# Side-chain replacements in a minibinder against glucose 1-dehydrogenase

The target is a glucose 1-dehydrogenase from Actinomycetes. Its binding site is a set of loops and helices with exposed nonpolar side chains, bordered by arginines and aspartates.

Target sequence: MAEFEGKTVLITGGGSGIGLATARVLVGSGASVVLAGRRADRVDAAAKELDPAGERVLAVAADVSRTEDVEELTAAIRNRFGRLDGAFVNAGIAFSALSSDVREDDFDRVFGVNVKGAFFTVQQAVSLFDDGGSIVLNGTCLTHRGMGFASVYAATKAAATNLARSLASELAPRGIRVNSVSPGFIRTDMLDEIAPTEQAKAGIRAMVPLDRLGRPEEVAAAVAFLLSPAAAYITGQDLGVDGGLTSSIPMAAPAGP

Starting minibinder, 85 residues: GEKERIVERLRSLIRAAARAKGKSQEEVDALVAEIDAQVELSAELDDEDYRDFFGSGEGFLMTMILPANPTLENVRRFFRALRNR

Here is the predicted structure of the unmutated complex.
């Protein structure tokens, strides 16, 4: 597959999970990829696994909540590749707490990464775009369906997905599309090892019409589609990748275990 | 430190979830005691390890699973995920 041949794509939060799964799809489709993440060891390991020869994947340690780190990331991309054709703005931190337990410093930290970090990543990445290109921000199903313990996190993701709409308008004259994905409940490699039974996951599955958790590769496929020319008439949109969680009522609970 | 604040938020979340599920005070206390035991078993992990896990998609998903079914075994599974990341 050569769909992304000659294209360079930035992925923040690329050291694990959906970000890494997306990097894998893009590299396998011919892209050069910049993996950014706060943990140097994680992004370096991911880059080595994706591209042992080091020809098409650049790992950069960056904390997107720090504008100087985003500026240094931009400089590294310019030096290595000269330009960007796409970005998956996926870096974020999860946060769960009763609203009564939320401290101001936690609030500021989550907003600093998920909102401030997302905005300035786009701002800096766009400086490396020619005309054309595509940006995907990462939201959450929780912007559409409330969950206890997630108020601050969900608010930051709602802000991030809303940014996509305004930026889509602003960047459209340059042919740059801006969309978001909103993942549902996505299983991780580690979940199967430590929670092997479907009974351990049953409460979450019962809310999902497709009666399972999604996989990172399924979100990655949606992101790759939105980054690709196949999505040429799609901008300003939020694509739910959630098994029907936010839009459909399940017919019945799955049979036990 | 940050580790202690994270653990206290988890205790508070588990108390709330277990009570909402109708568990007795004895059952709630047992769950909190298991969290404390697991923190002790994870003594080598520092503030950064806790911050990275609880801020990750893995930690978030496990935080969803645990309140949905707050059992001693699921507390153990949660901390096993933390230690094995």
């Amino acid at each position: 597959m050569a769909e992304f041949e000659g294209k360079t794509v930035l992925i923040t939060g690329g050291g694990s999970g959906i970000g890494l799964a997306t990097a894998r799809v893009l590299v396998g489709s011919g892209a050069s990829v910049v993996l950014a993440g706060r943990r140097a060891d994680r992004v370096d390991a991911a880059a080595k696994e994706l591209d042992p020869a080091g020809e098409r994947v650049l790992a950069v340690a960056a904390d997107v909540s720090r504008t100087e780190d985003v500026e240094e990331l931009t400089a590294a991309i310019r030096n290595r590749f000269g330009r960007l054709d796409g970005a998956f703005v996926n870096a974020g931190i999860a946060f769960s707490a009763l609203s009564s337990d939320v401290r101001e410093d936690d609030f500021d930290r989550v907003f600093g990464v998920n909102v401030k970090g997302a905005f300035f990543t786009v701002q800096q990445a766009v400086s490396l775009f020619d005309d054309g290109g595509s940006i995907v921000l990462n939201g959450t199903c929780l912007t559409h369906r409330g969950m206890g313990f997630a108020s601050v996190y969900a608010a930051t993701k709602a802000a991030a997905t809303n940014l996509a709409r305004s930026l889509a308008s602003e960047l459209a004259p340059r042919g740059i599309r801006v969309n978001s994905v909103s993942p549902g409940f996505i299983r991780t490699d580690m979940l199967d090892e430590i929670a092997p039974t479907e009974q351990a996951k049953a409460g979450i599955r019962a809310m999902v019409p497709l009666d399972r958790l999604g996989r990172p590769e399924e979100v990655a496929a949606a992101v790759a589609f939105l980054l690709s020319p196949a999505a040429a008439y799609i901008t300003g949109q939020d694509l739910g990748v959630d098994g029907g969680l936010t839009s459909s009522i399940p017919m019945a609970a799955p049979a036990g275990p | 430190g940050e580790k202690e604040r994270i653990v206290e938020r988890l205790r508070s979340l588990i108390r709330a979830a277990a009570r909402a599920k109708g568990k007795s005070q004895e059952e709630v206390d047992a769950l909190v005691a298991e969290i404390d035991a697991q923190v002790e078993l994870s003594a080598e992990l520092d503030d950064e390890d806790y911050r990275d896990f609880f801020g990750s998609g893995e930690g978030f998903l496990m935080t969803m699973i645990l309140p949905a079914n707050p059992t001693l075994e699921n507390v153990r599974r949660f901390f096993r995920a933390l230690r094995n990341r």

All structures and changes in binding described here are computed, not measured. Each candidate is built on the template, meaning the best design so far. Target residues are labelled as such, and all others belong to the binder.

## Arg77→Asn

Arg77, in helix 5, rests against target Ala195. The Asn77 mutant looks like an improvement in predicted binding.

Asn77 keeps that contact, while Ala68, Asn69 and Asn74 now reach target Gly203, Gln199 and Ala200, respectively. A short, neutral side chain may let this region settle closer. The replacement enters the template.

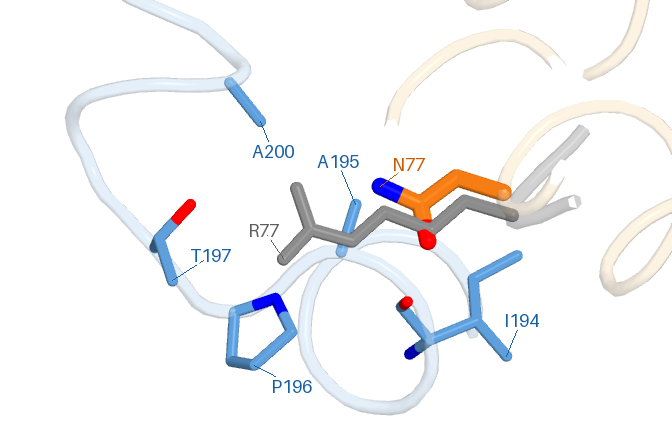
Arg77→Asn, with the old side chain gray, the new one orange, and target residues, including Ile194, Ala195 and Ala200, blue. Only one of the repeated predictions is pictured each time, with dashes for its possible hydrogen bonds; the discussion ignores those that don't recur across predictions.

## Ser12→Val and Glu73→Thr

Ser12, in helix 1, hydrogen-bonds to target Asp101, and Glu73, in helix 5, grazes target Thr197. The predicted effect of this pair is unfavorable for binding.

Val12 trades the hydrogen bond for contact with target Leu98, and Thr73 has no lasting partner. Losing the bond is a plausible cost, though either replacement could be responsible.

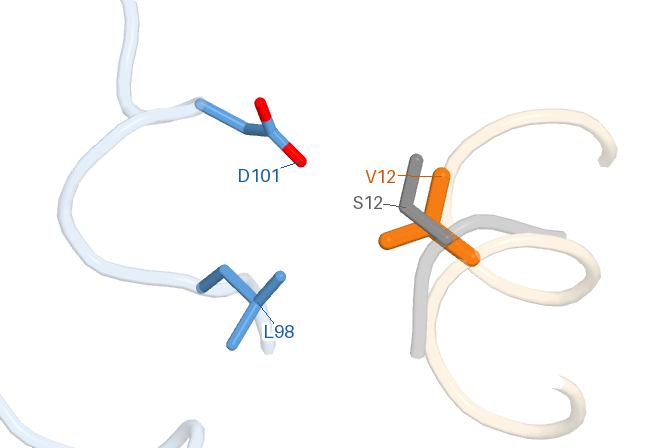
Ser12→Val beside target Leu98 and Asp101.

## Ser56→Thr

Ser56, in the loop before helix 4, only brushes target Ala94. Threonine probably leaves the binder holding the target less tightly, according to the prediction.

Thr56 makes the same marginal contact, but Ala68, Asn74 and Asn77 lose their packing. A branched side chain may alter the loop and shift the helices that follow.

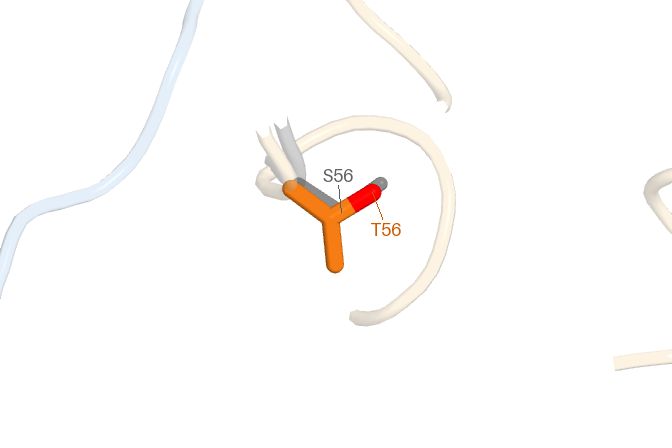
Ser56→Thr, with no target residue near enough to appear.

## Glu58→Arg and Arg85→Ala

Glu58, in helix 4, lies against target Thr188 and Met190, while the terminal Arg85 sits near the like charge of target Arg42. With both replaced, the candidate is a looser predicted binder than the template.

Arg58 adds a salt bridge to target Asp189, and Ala85 removes the charge conflict, yet Ala68, Asn77 and Arg80 lose contacts. Those losses may outweigh the local gains.

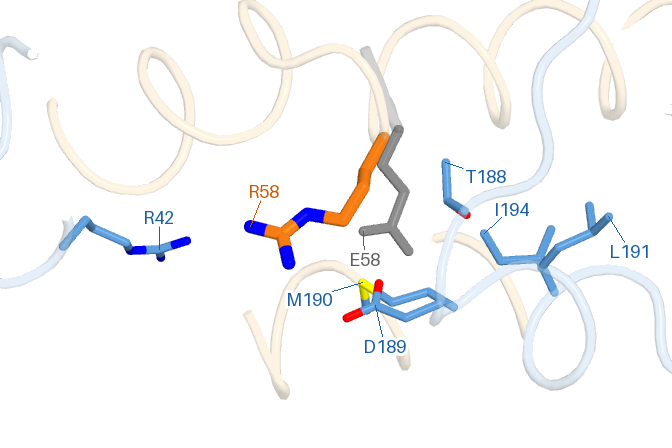
Glu58→Arg near target Thr188, Asp189 and Met190.

## Ser56→Ala and Asn77→Glu

Ser56 skims target Ala94, and Asn77 touches target Ala195. This double mutant looks like a step backward in modelled binding.

Ala56 remains marginal, and Glu77 moves onto target Ile194. Ala68 and Asn74 lose the packing that arrived with Asn77, which fits a preference for a short, neutral residue there, although Ala56 may contribute.

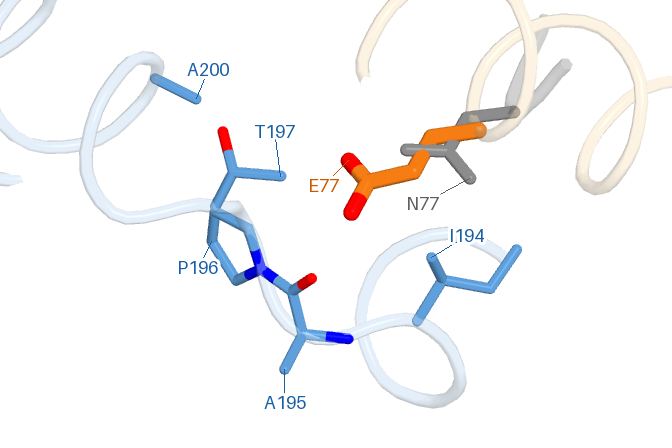
Asn77→Glu with target Ile194, Ala195 and Ala200.

## Glu48→Pro and Glu73→Gly

Glu48, in helix 3, has no persistent target contact in the template, and Glu73 just reaches target Thr197. The computed effect on binding is strongly unfavorable.

Neither new residue engages the target, and Arg9 loses its salt bridge to target Asp106. Proline lacks a backbone NH and glycine adds flexibility, so weakened helices are a likely explanation.

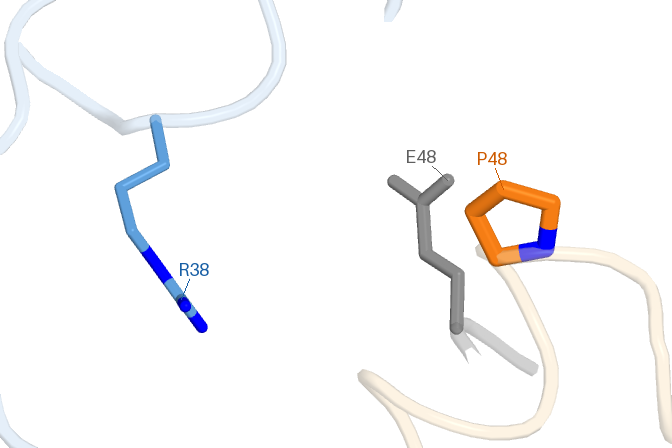
Glu48→Pro near target Arg38.

## Asp52→Gln and Arg80→Glu

Asp52, in helix 3, forms salt bridges with target Arg38 and Arg39. Arg80, in helix 5, hydrogen-bonds to the backbone of target Ile194. These replacements are expected to leave the binder less tightly bound.

Gln52 hydrogen-bonds to target Arg39 but forms no salt bridges, and Glu80 touches target Ile194 without the backbone bond. Either loss could account for the result.

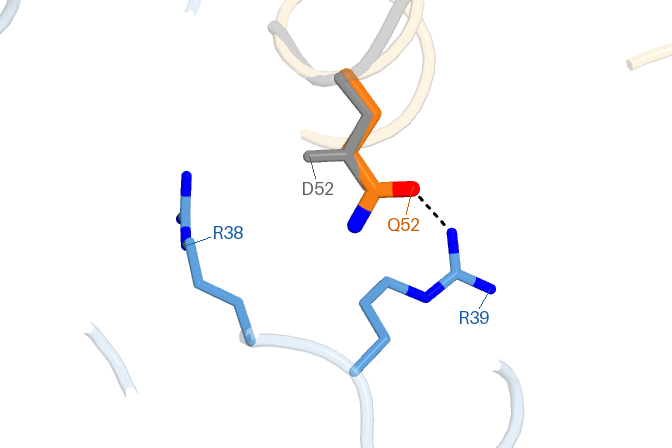
Asp52→Gln facing target Arg38 and Arg39.

## Leu61→Trp

Leu61, in helix 4, sits against target Leu191. With tryptophan here, the modelled binder is looser than the template.

Trp61 meets target Phe185 instead, and Phe60, Ala68 and Asn69 each give up a contact. The large ring seems to disturb the seating of the helix.

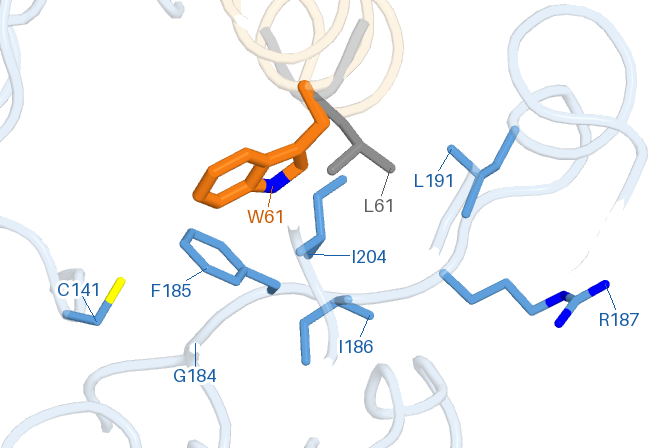
Leu61→Trp among target Phe185, Arg187, Leu191 and Ile204.

## Ile65→Ser

Ile65, also in helix 4, nestles against target Leu191 and Ile204. The serine mutant looks like a large step backward in predicted binding.

Ser65 holds no stable contact, and Ala68, Asn69 and Asn74 lose interactions too. A small polar residue presumably leaves this hydrophobic patch unfilled and loosens the neighbouring segment.

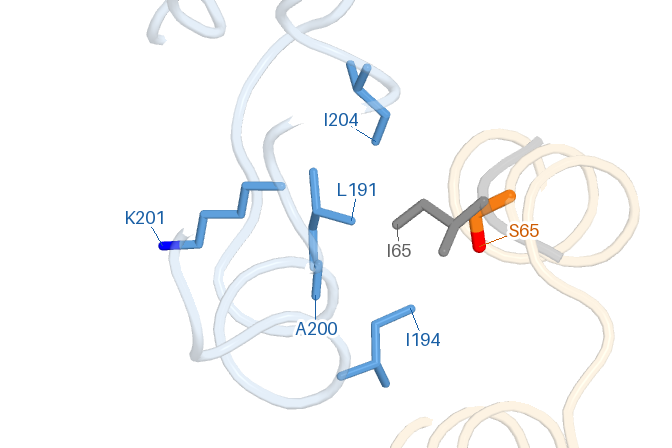
Ile65→Ser with target Leu191, Ile194 and Ile204.

## Leu13→Thr

Leu13, in helix 1, leans on target Phe149. The predicted effect of threonine is unfavorable for binding.

Thr13 still meets the ring, and the only interaction lost is the distant bond from Arg80 to target Ile194. The contacts explain little, though a shorter, more polar residue may cover the ring less well.

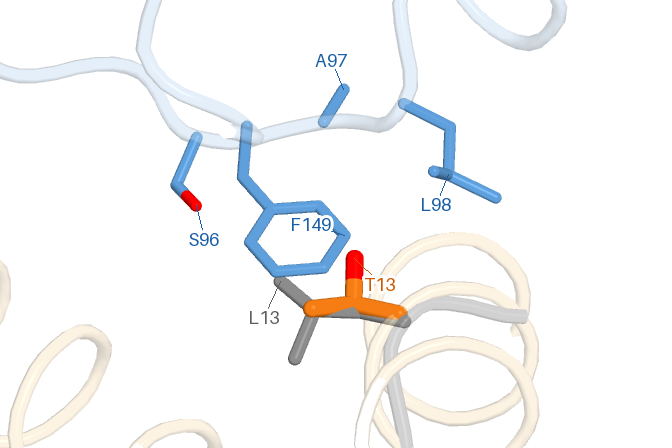
Leu13→Thr beside target Ser96, Ala97, Leu98 and Phe149.

## Gly55→Trp and Thr63→Gln

Gly55, in helix 3, shares a backbone hydrogen bond with target Ala94, and Thr63, in helix 4, touches target Ser96. The pair is predicted to leave the binder far less tightly bound.

Trp55 keeps the bond and adds contacts with target Ile93, Phe95, Asp106, Arg109 and Val110, while Gln63 stays on target Ser96. These contacts do not explain the drop. Crowding, or backbone strain from losing glycine, is a possibility.

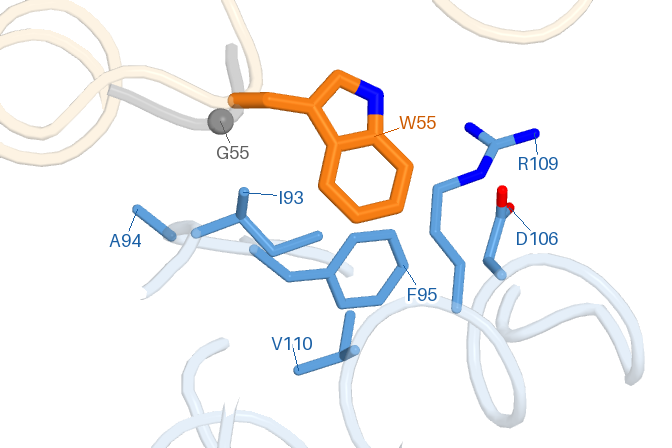
Gly55→Trp among target Ile93, Ala94, Phe95 and Asp106.

## Ser12→Asn and Arg85→Phe

Ser12 bonds to target Asp101, and Arg85 faces the positive charge of target Arg42. With both replaced, the candidate is a tighter predicted binder than the template.

Asn12 keeps the hydrogen bond and adds packing against the same aspartate. Phe85 lies against target Arg42 and Met190. Closer fit and relief of repulsion may both help, but their shares cannot be separated. Both replacements enter the template.

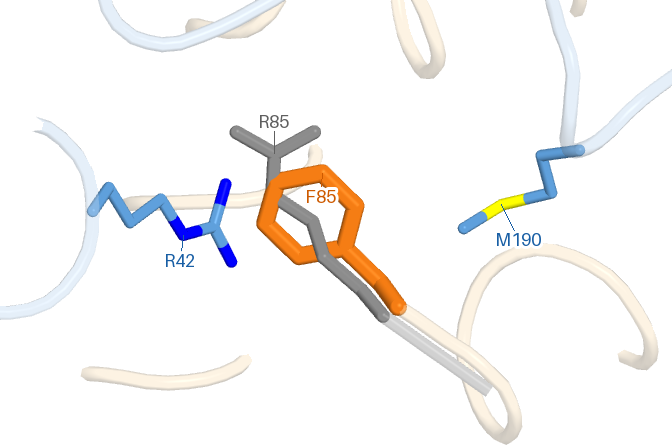
Arg85→Phe next to target Arg42 and Met190.

## Phe54→Ala and Phe85→Lys

Phe54, in helix 3, makes only glancing contact with target Ala94, and Phe85 covers target Arg42 and Met190. This mutant looks like a setback for computed binding.

Ala54 remains peripheral, while Lys85 loses the packing and brings a positive charge near target Arg39. Renewed repulsion is a likely cost, and removing the Phe54 ring may also weaken the binder's fold.

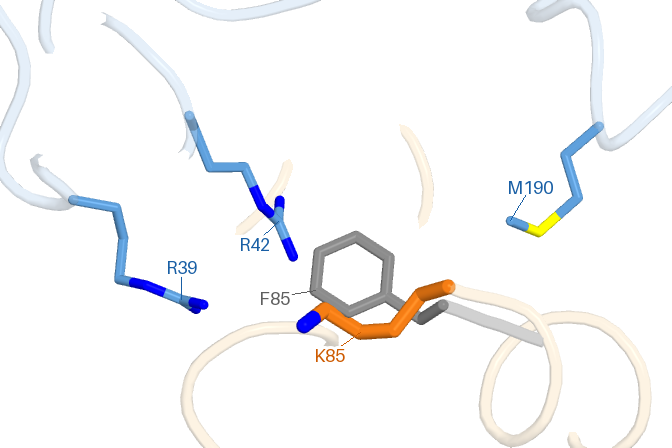
Phe85→Lys near target Arg39, Arg42 and Met190.

## Glu58→Phe and Asn69→His

Glu58 contacts target Thr188 and Met190, and the loop residue Asn69 bonds to the backbone of target Gln199. The modelled effect on binding is unfavorable.

Phe58 exchanges target Thr188 for target Leu191. His69 keeps its bond and adds packing, but Leu61 and Ala68 lose contacts. Together with the Arg58 candidate, this hints that glutamate suits position 58, although neither tests it alone.

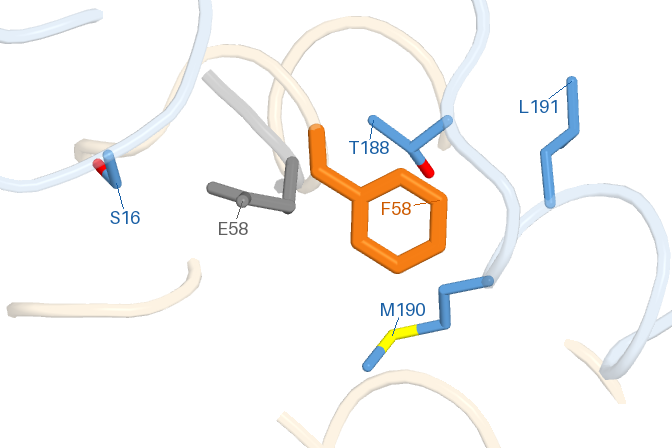
Glu58→Phe with target Thr188, Met190 and Leu191.

## Leu13→Met and Pro67→Thr

Leu13 and Pro67 both touch target Phe149, from helices 1 and 4. The pair is expected to leave the binder gripping the target more tightly.

Both new residues keep that contact, and Met13 also reaches target Ser96 and Ala97. Arg9 gains a bond to the backbone of target Ser96, while Thr63 loses its bond to that residue and Phe85 leaves target Arg42. Methionine's reach may fill the site better, and removing proline may relax helix 4. Both replacements are kept.

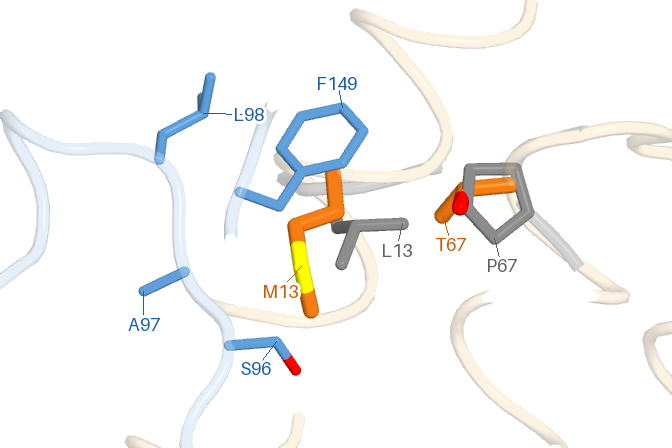
Leu13→Met and Pro67→Thr around target Ser96, Ala97, Leu98 and Phe149.

## The resulting design

The best design of the series carries Ser12→Asn, Leu13→Met, Pro67→Thr, Arg77→Asn and Arg85→Phe. Its predicted binding is far better than that of the starting design, and its interface is modelled with confidence.

Final sequence: GEKERIVERLRNMIRAAARAKGKSQEEVDALVAEIDAQVELSAELDDEDYRDFFGSGEGFLMTMILTANPTLENVRNFFRALRNF

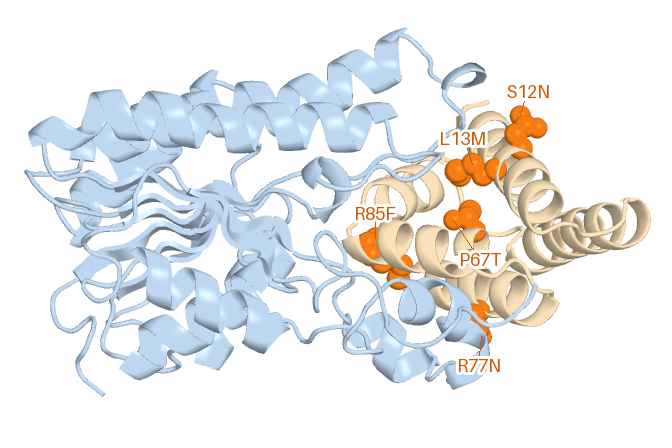
The whole final complex, with the target pale blue, the binder pale orange, and side chains that differ from the start as orange spheres.

## What this target wants from a binder

The predictions favor a hydrophobic helix 4 at the centre of the interface. Ile65 covers target Leu191 and Ile204, and position 61 does better with leucine than with tryptophan. Phe60 and Met64 also pack against the target but are never varied. On helix 1, a long nonpolar residue at position 13 suits target Phe149.

Around this core, the predictions favor serine at 56 and a short, neutral asparagine at 77. Paired replacements give less direct support for a hydrogen-bond donor at 12 facing target Asp101, an acid at 52 facing target Arg39, glycine at 55, glutamate at 58, threonine at 67 and an uncharged aromatic residue at 85.

The same predictions argue against small polar residues on the hydrophobic patches, tryptophan in close quarters, new proline or glycine within helices, and positive charge at the binder's end near target Arg39 and Arg42. Extra contacts at one position do not ensure tighter predicted binding, especially when the segment from Ala68 to Asn74 loses its own.